The target is a pentapeptide repeat-containing protein from Microcystis.

Target sequence: NGANLDGANLNRAYLNGANLNGADLNGANLYGAYLNGANLNGAVGLNPEQIKSACFWERAIHTQAKWDEDKQLWVAADREANQREIDKLKRDKNSDPPNPIDCTTK

Starting antibody Fv, numbered sequentially along each chain: VH: EVQLVQSGAEVKKPGESLKISCKGSGYDFALYAMGWVRQMPGKGLEWMGFIIPLLSQANYAPSFQGQVTISADKSISTAYLQWSSLKASDTAMYYCARILLEVPTGSYDSWGQGTLVTVSS VL: DIQMTQSPSSLSASVGDRVTITCRASQSIDDDLAWYQQKPGKAPKLLIYAADKLQSGVPSRFSGSGSGTDFTLTISSLQPEDFATYYCQQGEYLPLTFGQGTKVEIK

Predicted complex (target, then binder):
């Protein structure tokens, strides 16, 4: 929502369902942050390595989002387009984080 | 030690406004989502929503959207639950709870003591 | 929304009994299932998170199991202080949802 998070330490921050559209995330540390259902579309300075260092980035919205009034959640406007973007990130091995986070337990 | 301390019990009339508070200490308040849970007399637990204080963003359960406002002031480590116009059906115990960090779960590992809100004519 | 259904709604048991409470999700929640204990007049207390992980400070007689849609809380040897209502809660998808509760009474 336009928040200035430039260089912020968001290590393991709970961001599930958050709207990060317009937020400045340049240089932010997202290692281990929880992104299930987060809207990443339109976040500024967010690169693939930052995204892939977070937990549940594959359940985030990487493309145009819309507000679902019934569920009170952000959802991808085009689920197939969103999945294609996720698949591109999965295939890009150069952006894989060097120390992958274990998101299954503490 | 993590502590969540809620404001005291309230007795109100229908139509009045109310804002109850939950102050967190012993941890980095801005990074942990703070949830609100309603328990009507003799009933179970109902998740109302949560706030991410760092972003000042609230998410609501659909049944509570438009019924309450969840907010936070990170400068004083305090979350709020607020009604603009109370109804008798708002009579309940209200708990705040902090999300468990360190595990990718939506579990609440610390709870406030509760705030009893009674709305009667 | 994911509906959580607990069984039984209430039970009575003797000190020393093995007690089992089940919780069923309306769709898979993987292992993101918590169990809470609530005593009258008190806030809920987290017992189990991630289906089978024991929260710090919780007695080892409590254990959890399950994944997907079917989950179980077990108290291996019921104690007088275990009189309480127990709630399951899924944390996998928003909105977070609780089961309706199971009241455990000690004879």
């Amino acid at each position: 929502n336009g928040a200035n998070l430039d260089g912020a330490n968001l290590n393991r921050a709970y961001l599930n369902g958050a709207n990060l559209n317009g937020a400045d995330l340049n240089g932010a540390n997202l290692y281990g942050a929880y992104l299930n259902g987060a809207n990443l579309n339109g976040a500024v300075g967010l690169n693939p390595e930052q995204i892939k260092s977070a937990c549940f980035w594959e359940r985030a919205i990487h493309t145009q989002a819309k507000w679902d009034e019934d569920k009170q959640l952000w959802v991808a406007a085009d689920r197939e387009a969103n999945q294609r973007e996720i698949d591109k990130l999965k295939r890009d091995k150069n952006s894989d984080p060097p120390n992958p986070i274990d998101c299954t337990t503490k | 030690e993590v502590q969540l301390v809620q404001s005291g019990a309230e007795v109100k009339k229908p139509g009045e406004s109310l804002k109850i508070s939950c102050k967190g200490s012993g941890y980095d308040f801005a990074l942990y989502a703070m949830g609100w849970v309603r328990q009507m007399p003799g009933k179970g637990l109902e998740w109302m929503g949560f706030i991410i204080p760092l972003l000042s963003q609230a998410n609501y359960a659909p049944s509570f959207q438009g019924q309450v406002t969840i907010s936070a002031d990170k400068s004083i480590s305090t979350a709020y639950l607020q009604w603009s116009s109370l109804k008798a059906s708002d009579t309940a115990m209200y708990y705040c709870a902090r999300i468990l960090l360190e595990v990718p779960t939506g579990s609440y590992d610390s709870w406030g003591q509760g705030t009893l809100v009674t709305v009667s004519s | 929304d994911i509906q959580m259904t607990q069984s039984p709604s209430s039970l009575s048991a003797s000190v020393g009994d093995r007690v089992t409470i089940t919780c069923r999700a309306s769709q898979s929640i993987d292992d993101d299932l918590a169990w809470y204990q609530q005593k009258p007049g008190k806030a809920p207390k987290l017992l189990i998170y991630a289906a089978d992980k024991l929260q710090s400070g919780v007695p080892s007689r409590f254990s959890g199991s399950g994944s997907g849609t079917d989950f179980t809380l077990t108290i291996s040897s019921l104690q007088p202080e275990d009189f309480a209502t127990y709630y399951c809660q899924q944390g996998e998808y928003l909105p977070l949802t609780f089961g309706q509760g199971t009241k455990v009474e000690i004879k």

All structures, and the effect of every substitution, come from computational predictions rather than measurements.

## Step 1: CDR-H2

What happens with heavy Phe50Tyr/Leu54Glu? Predicted affinity decreases sharply. In the starting design, heavy Phe50 rests against target Tyr14 and heavy Leu54 against target Leu5, but the variant cannot be placed reliably. A charge beside leucine may be costly, as may a buried hydroxyl. The starting design remains the parent sequence, on which the next step builds.

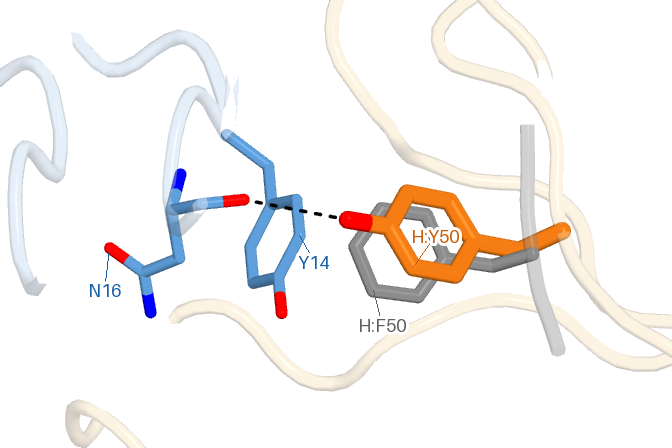
Heavy Phe50Tyr near target Tyr14 and Asn16, with the old side chain gray, the new one orange and target residues blue. Only one of the repeated predictions is pictured each time, with dashes for its possible hydrogen bonds; the discussion ignores those that don't recur across predictions.

## Step 2: Smaller hydrophobic residues

How does heavy Phe50Leu/Leu101Val fare? Predicted binding is improved. Heavy Leu50 keeps the contact with target Tyr14, while heavy Val101, in CDR-H3, loses target Ala13 and only brushes Arg12 and Tyr34. Elsewhere, heavy Pro104 and light Asp31 gain target Thr105, and light Lys53 replaces light Tyr49 in packing against target Lys106. These gains may outweigh the losses. Both substitutions enter the parent sequence.

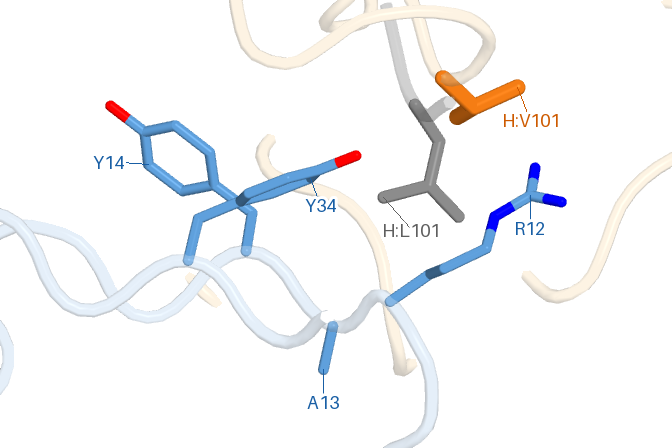
Heavy Leu101Val among target Arg12, Ala13, Tyr14 and Tyr34.

## Step 3: Both CDR3 loops

What follows from heavy Val101Ser/Pro104Glu with light Tyr93Ala? Predicted binding is reduced. Heavy Pro104 lies against target Tyr34, Phe56, Cys103 and Thr105, whereas glutamate keeps only Phe56, suggesting that this patch prefers a compact nonpolar ring. Heavy Ser101 makes the same faint contacts as valine, and light Ala93 gives up tyrosine's slight touch on target Asn36 and Arg59. The parent sequence stands.

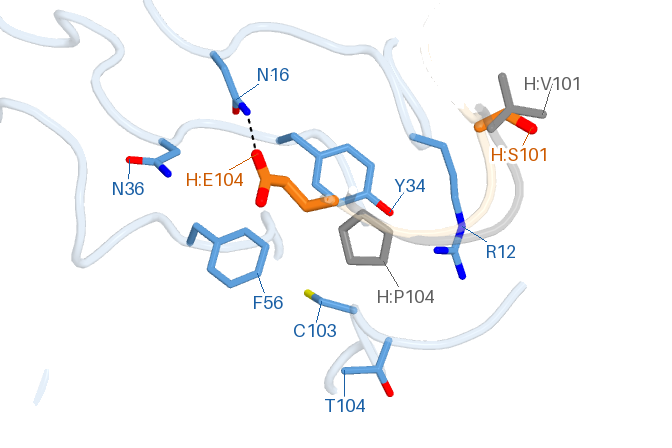
Heavy Val101Ser/Pro104Glu near target Arg12, Tyr34, Phe56 and Cys103.

## Step 4: CDR-H1 and CDR-H2

Which way does heavy Tyr32Phe/Leu54Pro move the design? It is expected to reduce affinity, and is set aside. Either ring at heavy 32 merely grazes target Arg12. Proline at heavy 54 trades target Leu5 for Leu10, and heavy Pro104 loses target Thr105. Proline may reshape CDR-H2, though its effect is not isolated.

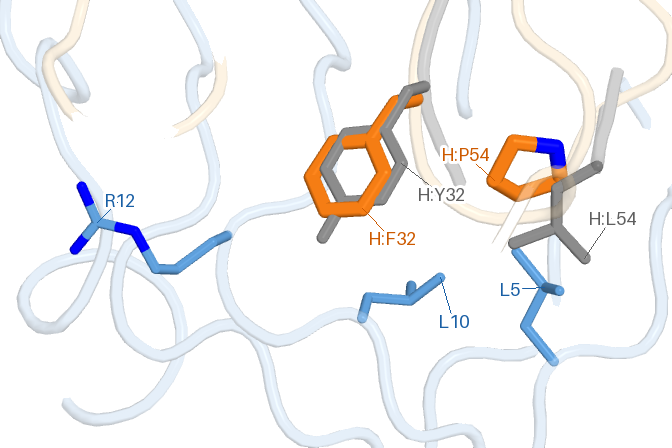
Heavy Tyr32Phe/Leu54Pro with target Leu5, Leu10 and Arg12.

## Step 5: Three loops

What about heavy Asn59Asp with light Lys53Arg/Leu94Trp? Predicted affinity decreases steeply, and no dependable complex emerges. In the parent sequence, which stays, heavy Asn59 skims target Asn16, Gly17, Gln72 and Leu73, light Lys53 meets target Lys106, and light Leu94 meets target Leu73. Tryptophan may be too bulky, or aspartate's charge poorly accommodated.

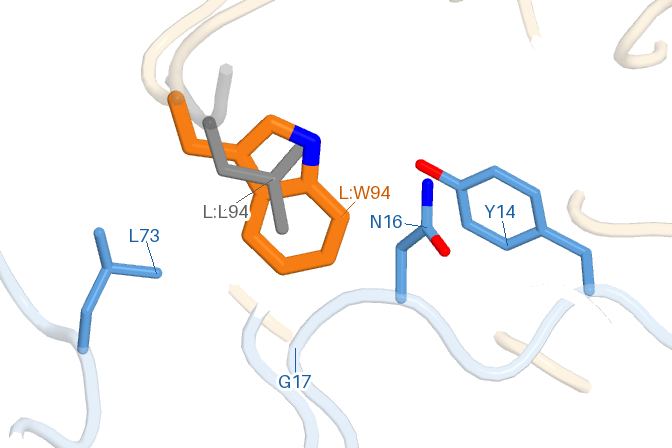
Light Leu94Trp, overlaid on the parent pose, near target Tyr14, Asn16 and Leu73.

## Step 6: Glycine and aspartate

What does heavy Tyr32Gly/Ile52Asp do? Predicted binding is greatly reduced, so neither substitution is kept. Heavy Ile52 sits against target Tyr14 and Leu15, where aspartate would probably shed water without finding a compensating partner. Glycine removes the ring near target Arg12 and may loosen CDR-H1. The variant's placement is too uncertain to check either idea.

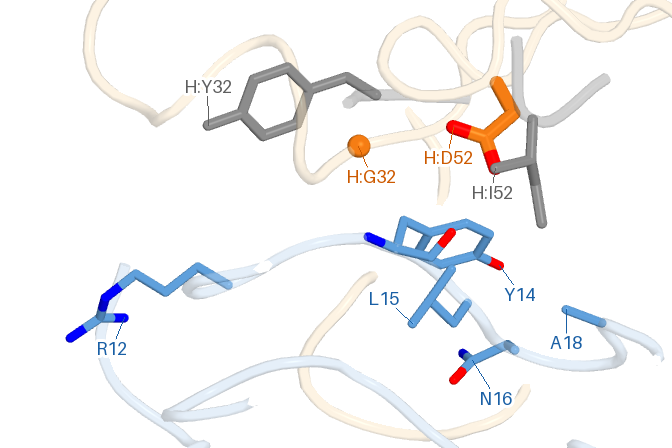
Heavy Tyr32Gly/Ile52Asp beside target Arg12, Tyr14 and Leu15.

## Step 7: CDR-H2 and CDR-H3

Where does heavy Ile52Trp/Gln57Lys/Thr105Val lead? Predicted affinity decreases markedly, leaving no trustworthy binding mode. Tryptophan may crowd target Tyr14 and Leu15, and lysine may not reproduce the hydrogen bond from heavy Gln57 to the backbone of target Asn19. Heavy Thr105 has only a marginal contact to lose, with the target's own Thr105. The parent sequence is retained.

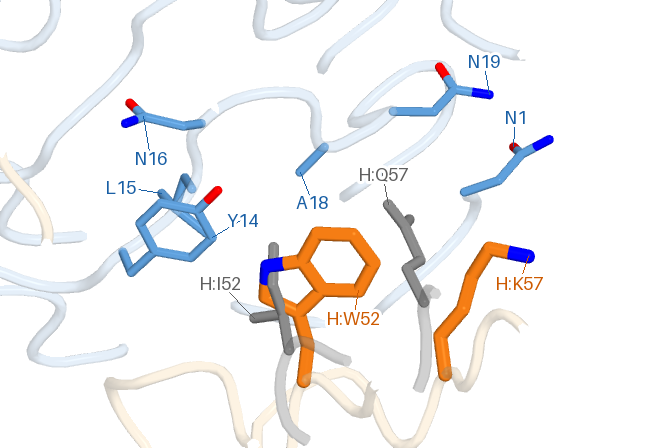
Heavy Ile52Trp/Gln57Lys near target Tyr14, Leu15 and Asn19.

## Step 8: Proline and glutamate

How does the design respond to heavy Leu55Pro/Val101Glu? The pair is expected to reduce affinity severely, and is dropped. Heavy Leu55 normally leans on target Leu20, and proline could both remove that contact and bend the loop. Glutamate at heavy 101 might seem a match for nearby target Arg12, but no reliable structure supports a salt bridge.

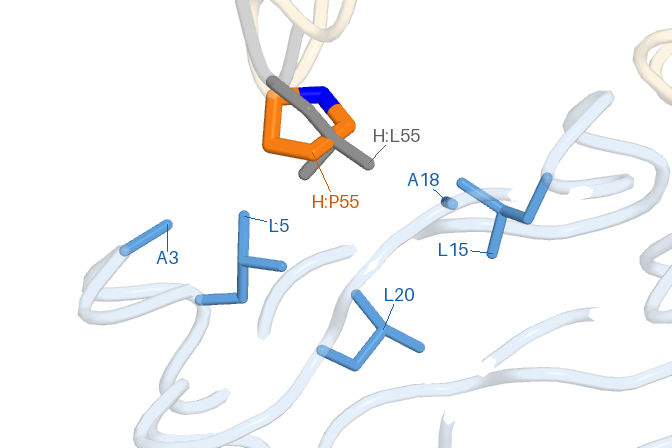
Heavy Leu55Pro, overlaid on the parent pose, near target Leu5, Leu15 and Leu20.

## Step 9: CDR-H2 and CDR-L1

What comes of heavy Leu54Tyr/Leu55Asn with light Asp31Asn? Predicted binding is strongly reduced, and the variant finds no convincing position. The two heavy-chain leucines cover target Leu5 and Leu20, a greasy surface that probably suits polar groups poorly. Light Asp31's hydrogen bond to target Thr105 may also be disturbed. Nothing carries forward.

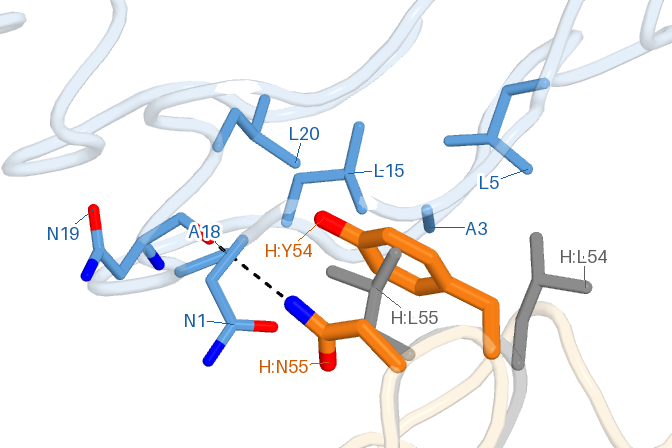
Heavy Leu54Tyr/Leu55Asn with target Leu5, Leu15 and Leu20.

## Step 10: CDR-H3 and CDR-L2

What is the effect of heavy Ile99Val with light Lys53Tyr? Predicted binding is essentially unchanged. Heavy Val99 still reaches target Tyr14. Light Tyr53 keeps target Lys106 and adds both packing against target Thr105 and a hydrogen bond to its backbone. The extra contacts bring no clear net benefit, so the parent sequence stays.

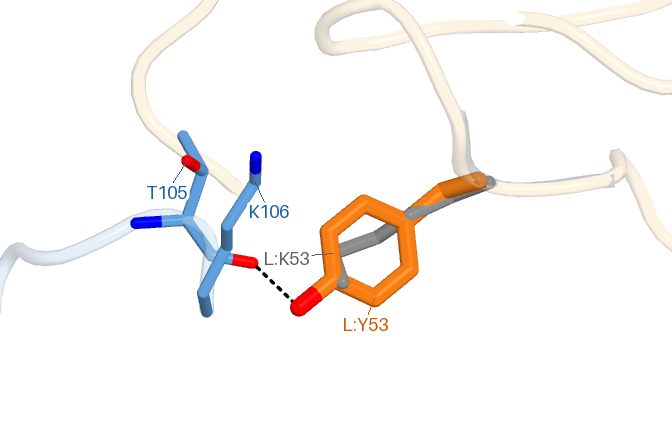
Light Lys53Tyr beside target Thr105 and Lys106.

## Step 11: Valine, aspartate and phenylalanine

How do heavy Ile52Val/Pro104Asp and light Leu94Phe perform together? Predicted affinity decreases. The shorter heavy Val52 scarcely reaches target Tyr14 and Leu15. Heavy Asp104 hydrogen-bonds to target Asn16 but loses Cys103 and Thr105, while light Phe94 swaps target Leu73 for Asn16. Light Asp31 also loses its bond to target Thr105. The losses seem to outweigh the gains, and the variant is discarded.

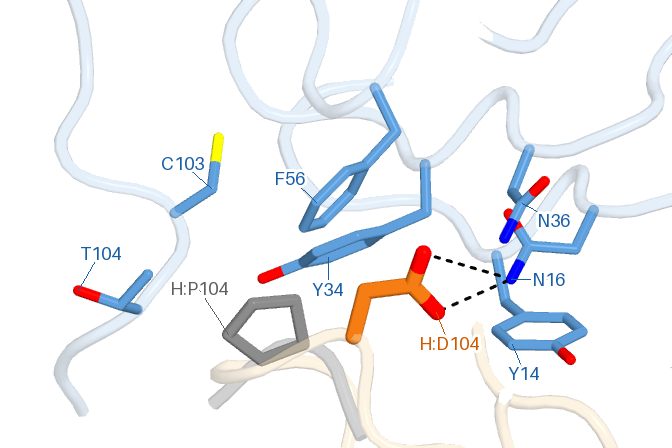
Heavy Pro104Asp among target Asn16, Tyr34, Phe56 and Cys103.

## Step 12: Two serines

What if heavy Gln57Ser accompanies light Leu94Ser? Predicted binding is drastically reduced, with no credible complex to inspect. Serine is probably too short to replace either heavy Gln57's bond to the backbone of target Asn19 or light Leu94's contact with target Leu73. The parent sequence holds.

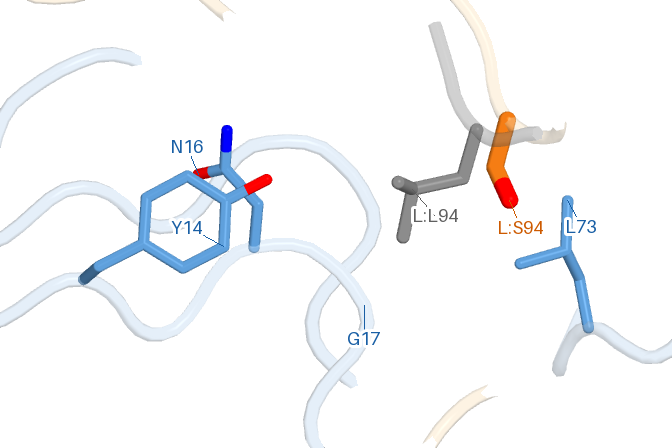
Light Leu94Ser, overlaid on the parent pose, near target Tyr14, Asn16 and Leu73.

## Step 13: CDR-H1 and CDR-L3

And heavy Ala33Met with light Tyr93Glu? Predicted affinity decreases by a wide margin, so both are left behind. Heavy Ala33 already touches target Tyr14, perhaps leaving no room for methionine. Light Glu93 could in principle pair with target Arg59, which tyrosine brushes, but the variant's contacts cannot be established.

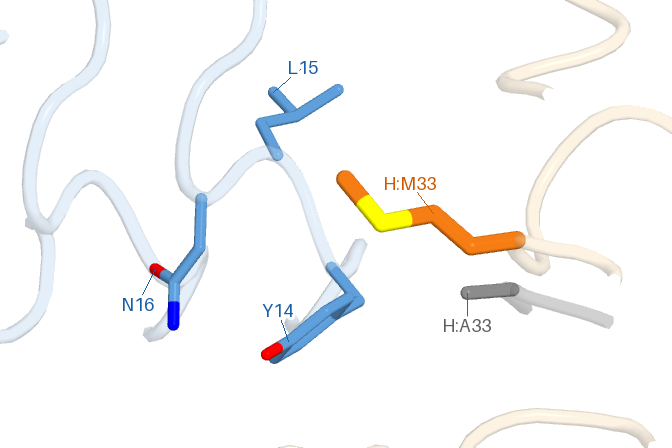
Heavy Ala33Met beside target Tyr14, Leu15 and Asn16.

## Step 14: One proline out, another in

What results from heavy Pro53Ile/Val101Leu/Val103Pro? The combination is expected to enhance affinity. The restored heavy Leu101 presses against target Tyr14 and hydrogen-bonds through its backbone to target Tyr34. Heavy Pro103 exchanges valine's faint touch on target Tyr34 for packing against Cys103, while heavy 53 makes no lasting contact before or after. Heavy Glu102 gains a salt bridge to target Arg12, although heavy Pro104 loses target Tyr34 and Thr105.

Removing and restoring heavy Leu101 both accompany improvements, so its value may depend on its neighbours. All three substitutions join the parent sequence.

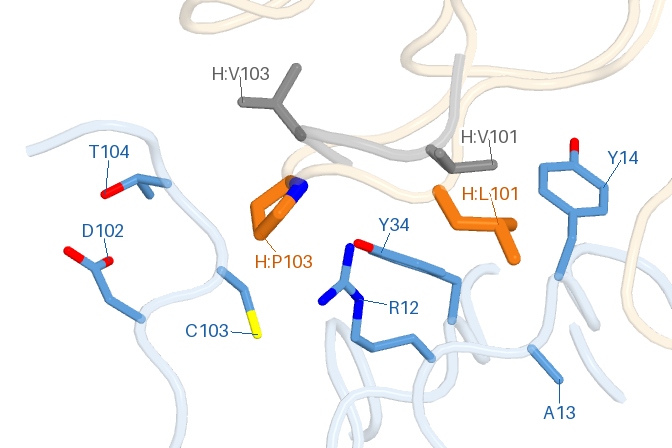
Heavy Val101Leu/Val103Pro with target Arg12, Tyr14, Tyr34 and Cys103.

## Step 15: Two rings and an amide

What does heavy Leu100Phe with light Asp32Asn/Leu94Tyr bring? Predicted binding is improved, and all three are kept. Neither heavy 100 nor light 32 steadily contacts the target, before or after. Light Tyr94 leaves target Leu73 to lie against Asn16, hydrogen-bonding to that residue's backbone and to target Tyr14. Heavy Leu31 also gains a backbone-to-backbone bond with target Tyr14.

Light Phe94 reaches target Asn16 in step 11 without such bonds, which suggests that the hydroxyl matters, although no variant isolates it.

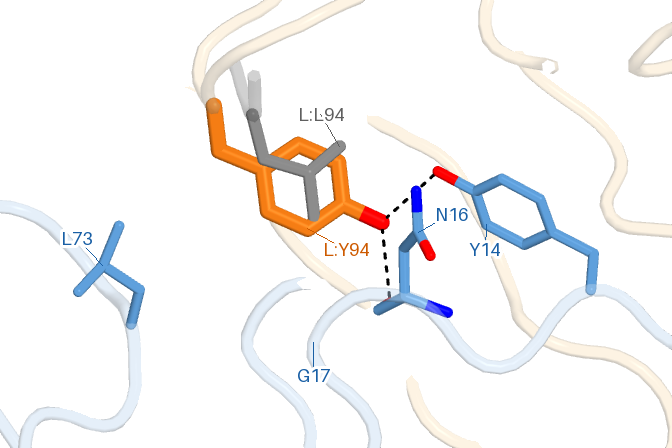
Light Leu94Tyr among target Tyr14, Asn16, Gly17 and Leu73.

## The resulting design

The best design comes from step 15, with predicted binding greatly improved over the start. It carries heavy Phe50Leu/Pro53Ile/Leu100Phe/Val103Pro and light Asp32Asn/Leu94Tyr.

Final sequence: VH: EVQLVQSGAEVKKPGESLKISCKGSGYDFALYAMGWVRQMPGKGLEWMGLIIILLSQANYAPSFQGQVTISADKSISTAYLQWSSLKASDTAMYYCARIFLEPPTGSYDSWGQGTLVTVSS VL: DIQMTQSPSSLSASVGDRVTITCRASQSIDDNLAWYQQKPGKAPKLLIYAADKLQSGVPSRFSGSGSGTDFTLTISSLQPEDFATYYCQQGEYYPLTFGQGTKVEIK

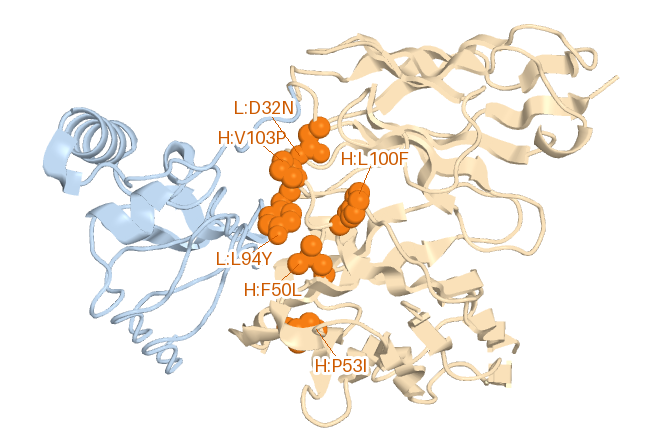
The whole final complex, with the target pale blue, the binder pale orange and side chains that differ from the start as orange spheres.

So what does this target want from a binder? The predictions favor aliphatic side chains around target Tyr14: a small alanine at heavy 33, with heavy Leu50, Ile52, Ile99 and Leu101. They also favor leucines at heavy 54 and 55 against target Leu5, Leu10 and Leu20, and prolines at heavy 103 and 104 against target Cys103 and Phe56.

Polar groups are favored where they have partners. Heavy Gln57 reaches the backbone of target Asn19, light Tyr94 bridges target Tyr14 and Asn16, light Asp31 and Lys53 bond to target Thr105, and light Glu92 and Tyr93 engage target Arg59.

Because every step combines substitutions, individual warnings are inferences. Still, the predictions favor avoiding extra bulk at heavy 33 and 52, acidic residues at heavy 52, 54 and 104, proline or polar residues at heavy 54 and 55, and side chains too short to reach their partners at heavy 57 and light 94.